Side-chain replacements in a minibinder against a bacterial IIB protein

The starting design was a 94-residue helical minibinder that rested its second and third helices against the cellobiose-specific IIB component of a bacterial phosphotransferase system (PTS). All structures and binding effects described here were computed, not measured.

Target sequence: MKILLACAGGMSTGMLVTKMKEVAKSQNLVAEIEAYGISELEEHVAGADVILLGPQMGFQKAEVAQKYPAIPIEVIDMFDYGMMNGEKVLQLALSKIQK

Starting binder: SMETERLKREIREALDRLEKRVDEALREVERENPGDEELKGELRAAKRAIDRIRRALGEPIPLEEAELAEHAAEFIEEELKLLKRIHEERKRNQ

Residues below are the binder's unless assigned to the target. On helix 2, Ala49, Arg52 and Ile53 met target Phe79. On helix 3, Phe75 lay against target Pro55, Met78, Tyr81 and Gly82, and Glu79 hydrogen-bonded to target Gln56. Both helices touched target Phe59. Each mutant was made from, and compared with, the best design so far, called the reference.

The I76F/R90Y mutant's affinity was estimated to be far below that of the starting design. On helix 3, Ile76 had only grazed target Met78, and Arg90 target Phe59. The new rings may have lacked room, but the mutant could not be placed reliably on the target.

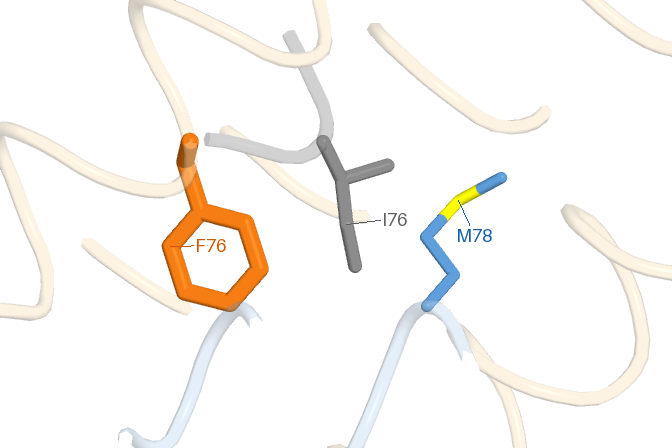
I76F overlaid on the reference pose near target Met78, with the old side chain gray, the new one orange and target residues blue. The close-ups each come from a single predicted structure, whose polar contacts are dashed; the text counts only contacts that most of the models share.

A49L/I53L was predicted to destabilize the complex greatly. Both original side chains had packed against target Phe79, and no dependable pose remained. Enlarging one and changing the other's branching may have spoiled the ring's seat.

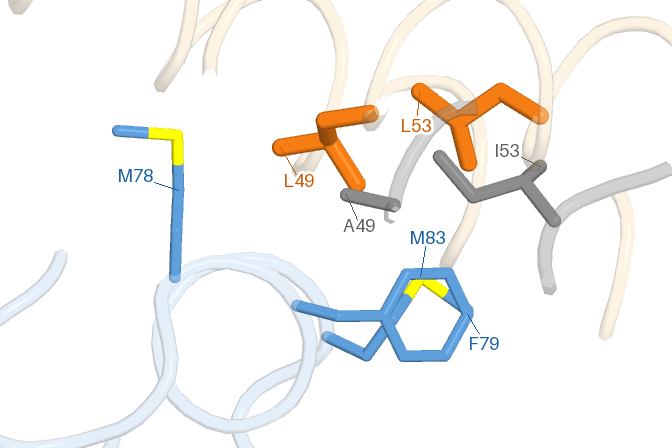
A49L/I53L with target Met78, Phe79 and Met83.

Binding was modelled for E38R/A46W, which hurt it badly. On helix 2, Glu38 had touched target Phe59 and Ala46 had scarcely reached target Met78. With the new pose uncertain, either charge reversal or added bulk could have been responsible.

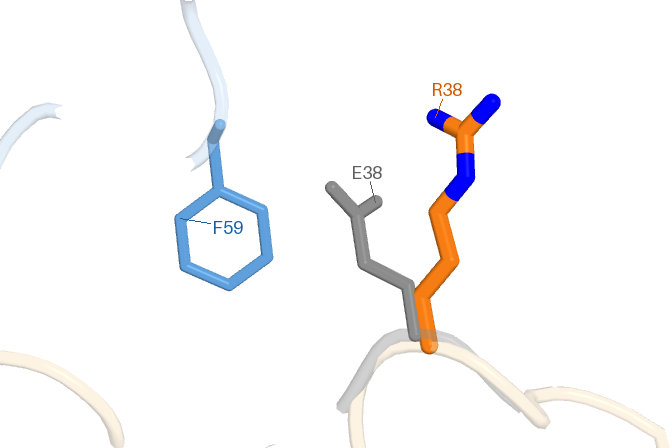
E38R overlaid on the reference pose beside target Phe59.

There was reason to expect that A46L/R52I made binding much weaker. Arg52 had formed salt bridges with target Asp77 and Asp80, which isoleucine cannot do. That loss was a plausible cause, although position 46 also grew and no clear pose emerged.

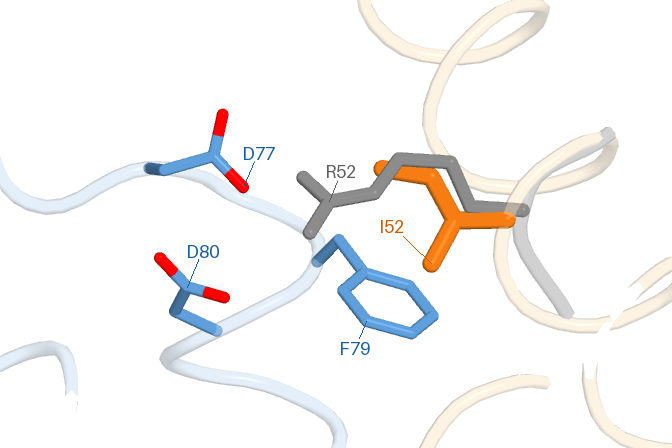
R52I overlaid on the reference pose with target Asp77, Phe79 and Asp80.

With I53M/E79L, the binder's predicted hold became far looser, and its placement was unresolved. Leucine could not supply Glu79's side-chain hydrogen bond to target Gln56, while flexible methionine may have supported target Phe79 less well than Ile53 had.

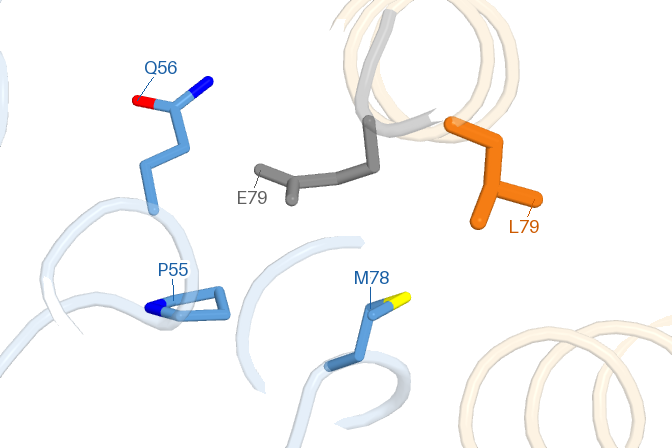
E79L overlaid on the reference pose with target Pro55, Gln56 and Met78.

Computed affinity following A46M/H71L decreased sharply, leaving no trustworthy pose. His71 on helix 3 had hydrogen-bonded to the target's Ser12 and Gly82 backbone. Leucine lacks the polar atoms for this, and Met46 may also have crowded target Met78.

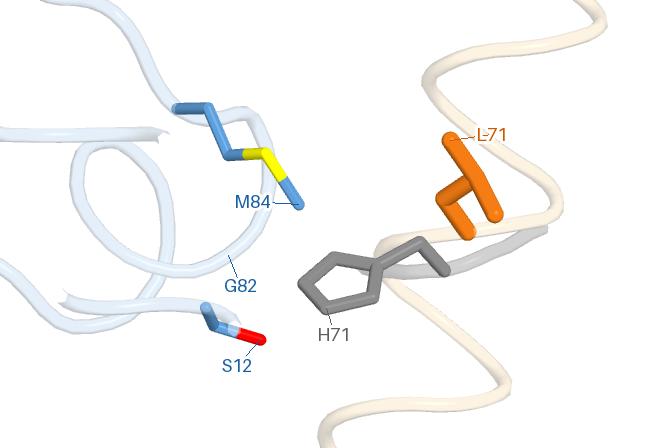
H71L with target Ser12, Gly82 and Met84.

The F75L/R90P mutant's affinity was estimated to be far lower than the reference's. It exchanged the broad ring at the middle of the interface for a smaller side chain and put proline, a helix breaker, into helix 3. Either could explain why no convincing complex was found.

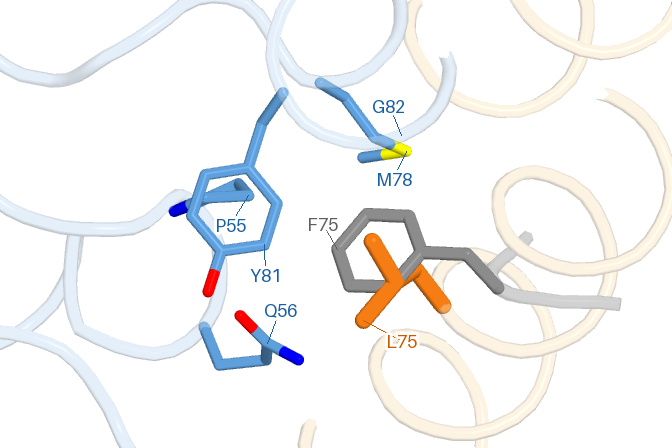
F75L with target Pro55, Gln56, Met78, Tyr81 and Gly82.

H71F/E79T was predicted to destabilize the complex severely. Phenylalanine could not keep His71's hydrogen bonds, and threonine shortened the side chain facing target Gln56. The pose was uncertain, and the two effects could not be separated.

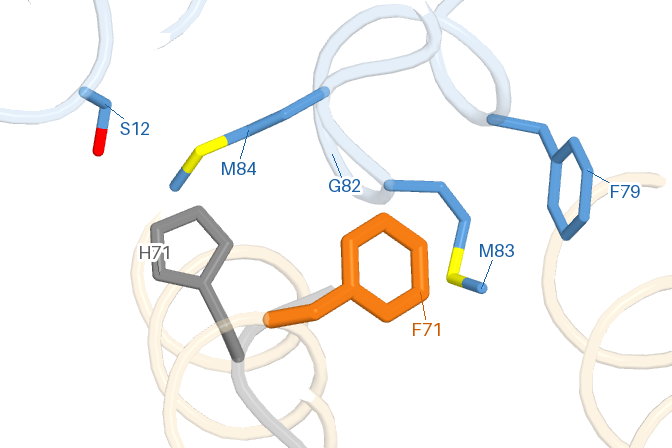
H71F overlaid on the reference pose with target Ser12, Phe79, Gly82, Met83 and Met84.

Binding was modelled for E42Y/A69L, which helped it. On helix 2, Glu42 had touched target Phe59, whereas Tyr42 reached target Pro55, Gln56 and Met78. On helix 3, Leu69 packed against target Met83, which alanine had hardly reached, and Ile76 settled onto target Met78. Covering more nonpolar surface probably helped, though neither replacement was tested alone. This mutant became the reference.

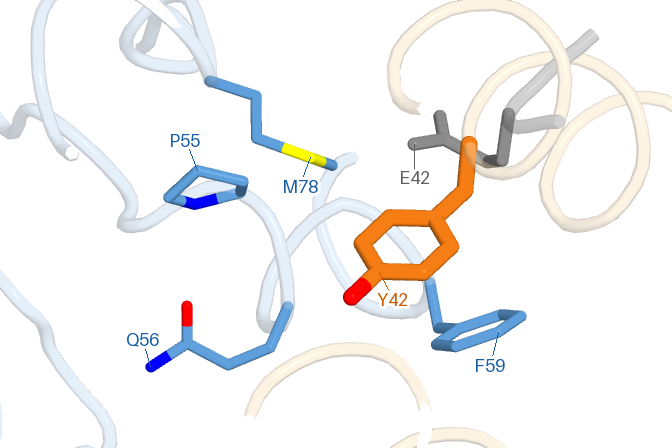
E42Y with target Pro55, Gln56, Phe59 and Met78.

There was reason to expect that E38V/E79T made binding stronger. Val38 kept the contact with target Phe59. Glu79 had bonded to the backbone of target Gln56; Thr79 also bonded to that residue and added contact with target Met78, suggesting that a hydroxyl and a methyl suited this mixed surface. Tyr42 left its three partners for target Gly58, and Phe75 gained target Gln56. Both replacements were carried forward.

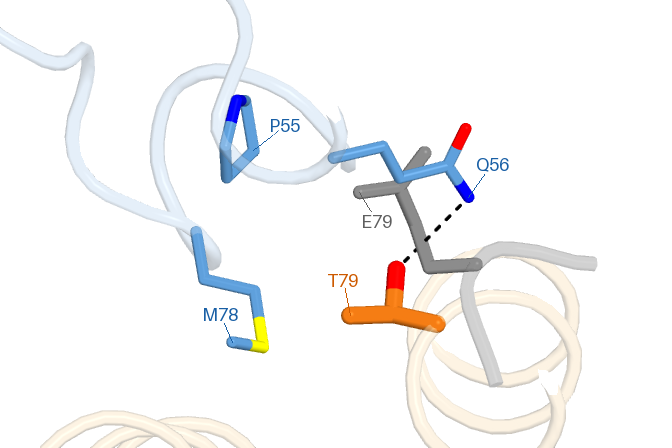
E79T with target Pro55, Gln56 and Met78.

With F75A/R90Q, the predicted hold became much looser. Phe75 had spanned the target's central patch, but alanine merely brushed target Gly82, and Gln90 largely lost Arg90's contact with target Phe59. The Arg52 bridge to target Asp80 and the Thr79 hydrogen bond also disappeared, suggesting that the disturbance spread.

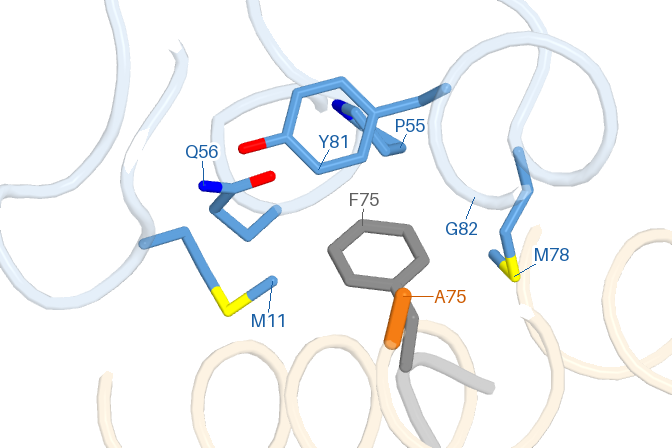
F75A with target Met11, Pro55, Gln56, Met78, Tyr81 and Gly82.

Computed affinity following L39V/L68F decreased steeply. On helix 3, Phe68 kept target Met83 and added target Met84, but on helix 2 the shorter Val39 lost target Phe59, as did Arg90. Uncovering that ring may have outweighed any new packing.

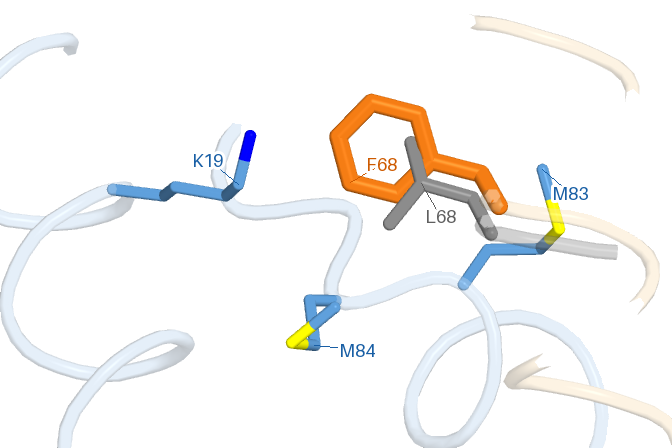
L68F with target Lys19, Met83 and Met84.

The L63E/T79F mutant's affinity was estimated to be far below the reference's. Position 63 on helix 3 made no lasting target contact in either form. The binder's new Phe79 reached target Pro55 but gave up the hydrogen bond to target Gln56, and Ala49 and Phe75 each lost a contact. The ring may have been too bulky for this spot.

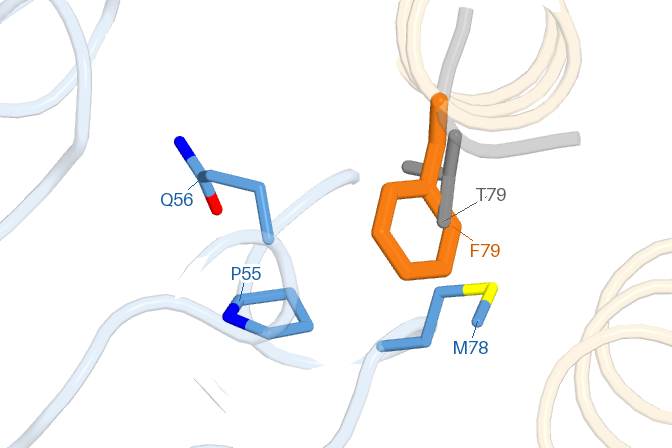
T79F with target Pro55, Gln56 and Met78.

I76W was predicted to destabilize the complex greatly. Ile76 had packed against target Met78, and this replacement alone left no reliable pose. Tryptophan was probably too large, consistent with the earlier mutant carrying phenylalanine here.

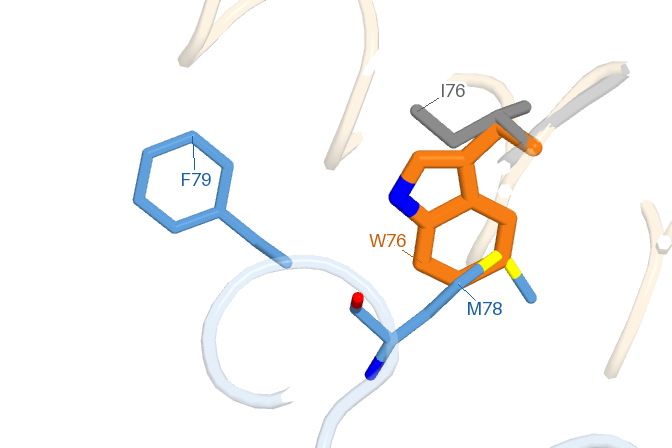
I76W overlaid on the reference pose with target Met78 and Phe79.

Binding was modelled for E78A, which neither helped nor hurt appreciably. Both side chains at this helix 3 position only skimmed target Gln56, so there seemed little to lose. The reference kept Glu78.

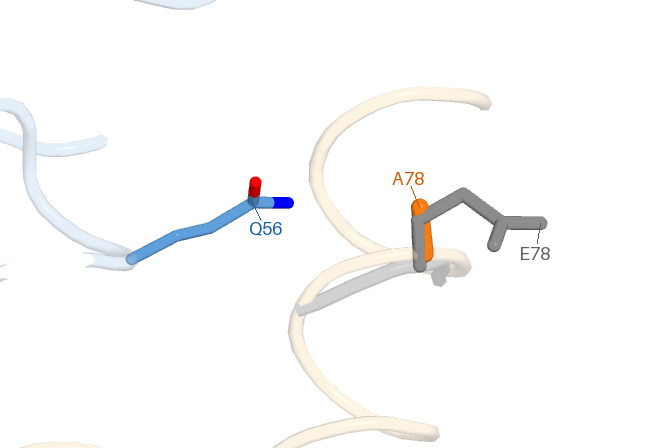
E78A beside target Gln56.

There was reason to expect that V38E made binding stronger. Both residues touched target Phe59, so the contacts did not explain the gain. This return to the original glutamate became the reference. It differed from the E42Y/A69L mutant only by E79T, which singled out threonine as favorable in that background.

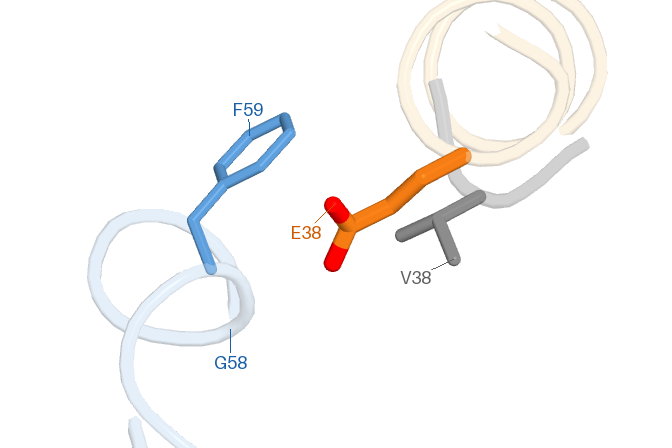
V38E with target Gly58 and Phe59.

With L69R/I86L, the predicted hold became far looser, and the binder had no well-defined placement. Leu69 had lain against target Phe79 and Met83, a greasy surface likely to suit a charge poorly. Reshaping Ile86 on helix 3 may also have disturbed packing against target Phe59.

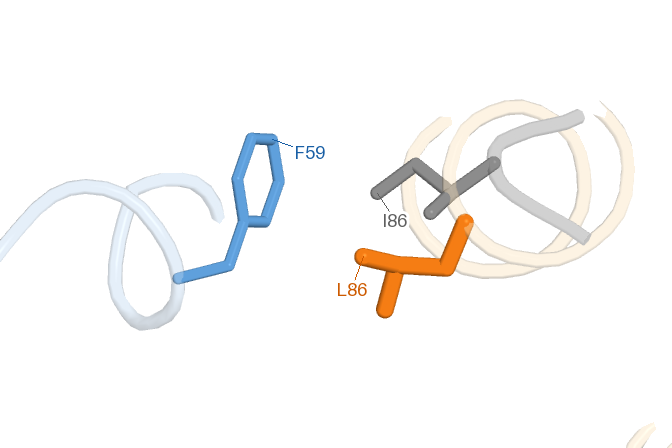
I86L beside target Phe59.

Computed affinity following E38V/F75H decreased greatly. Val38 still touched target Phe59, while His75 kept target Pro55, Tyr81 and Gly82 but lost target Gln56 and Met78. The smaller, more polar ring probably covered the patch less well, although valine had already compared poorly at position 38.

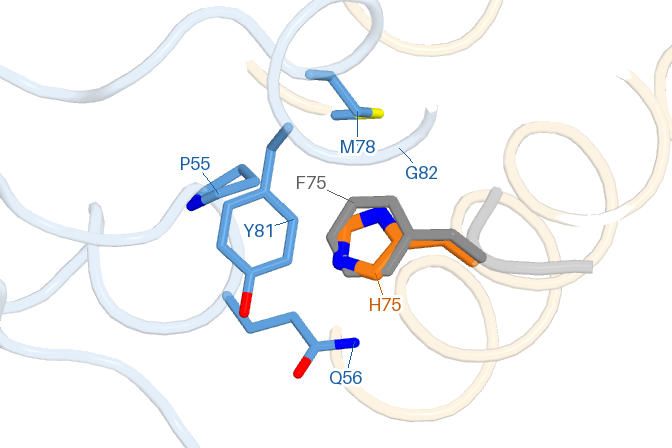
F75H with target Pro55, Gln56, Met78, Tyr81 and Gly82.

The P60D mutant's affinity was estimated to be close to the reference's. Neither residue at this loop position engaged the target consistently, and the replacement was not kept.

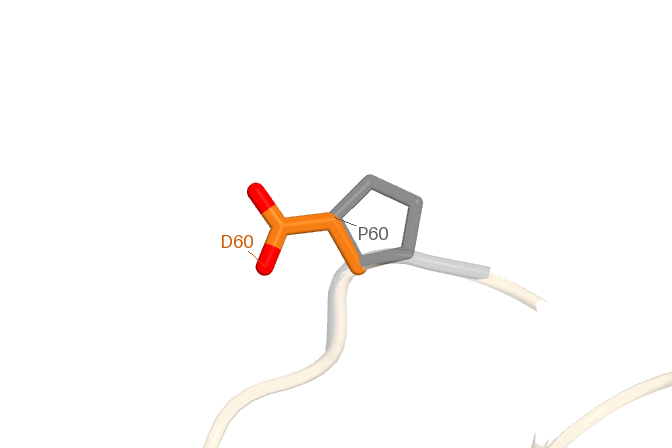
P60D, with no target residue near enough to draw.

The best design overall was E42Y/A69L/E79T, predicted to bind far better than the starting design.

Final binder: SMETERLKREIREALDRLEKRVDEALREVERENPGDEELKGYLRAAKRAIDRIRRALGEPIPLEEAELLEHAAEFIEETLKLLKRIHEERKRNQ

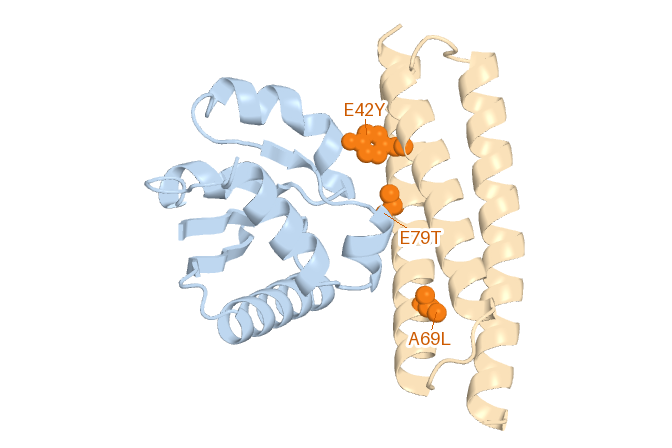
The final complex, with the target pale blue, the binder pale orange and the E42Y/A69L/E79T side chains as orange spheres.

For this target, the predictions favored closely fitted nonpolar packing supported by a few polar anchors. Phe75 supplied a broad aromatic face at the center, with small Ala46 and aliphatic Ile76 against target Met78. Ala49, Ile53 and Leu69 met target Phe79, and Leu68, Leu69 and Ala72 met target Met83. Glu38, Leu39, Tyr42, Leu83, Ile86 and Arg90 surrounded target Phe59. The favored anchors were a positive Arg52 for target Asp77 and Asp80, and a compact, hydrogen-bonding Thr79 for target Gln56.

The predictions argued most directly against tryptophan at binder position 76 and valine at 38. Paired replacements also cautioned, less conclusively, against shrinking 39 or 75, enlarging 46 or 49, charging 69, and putting purely nonpolar side chains at 52, 71 or 79.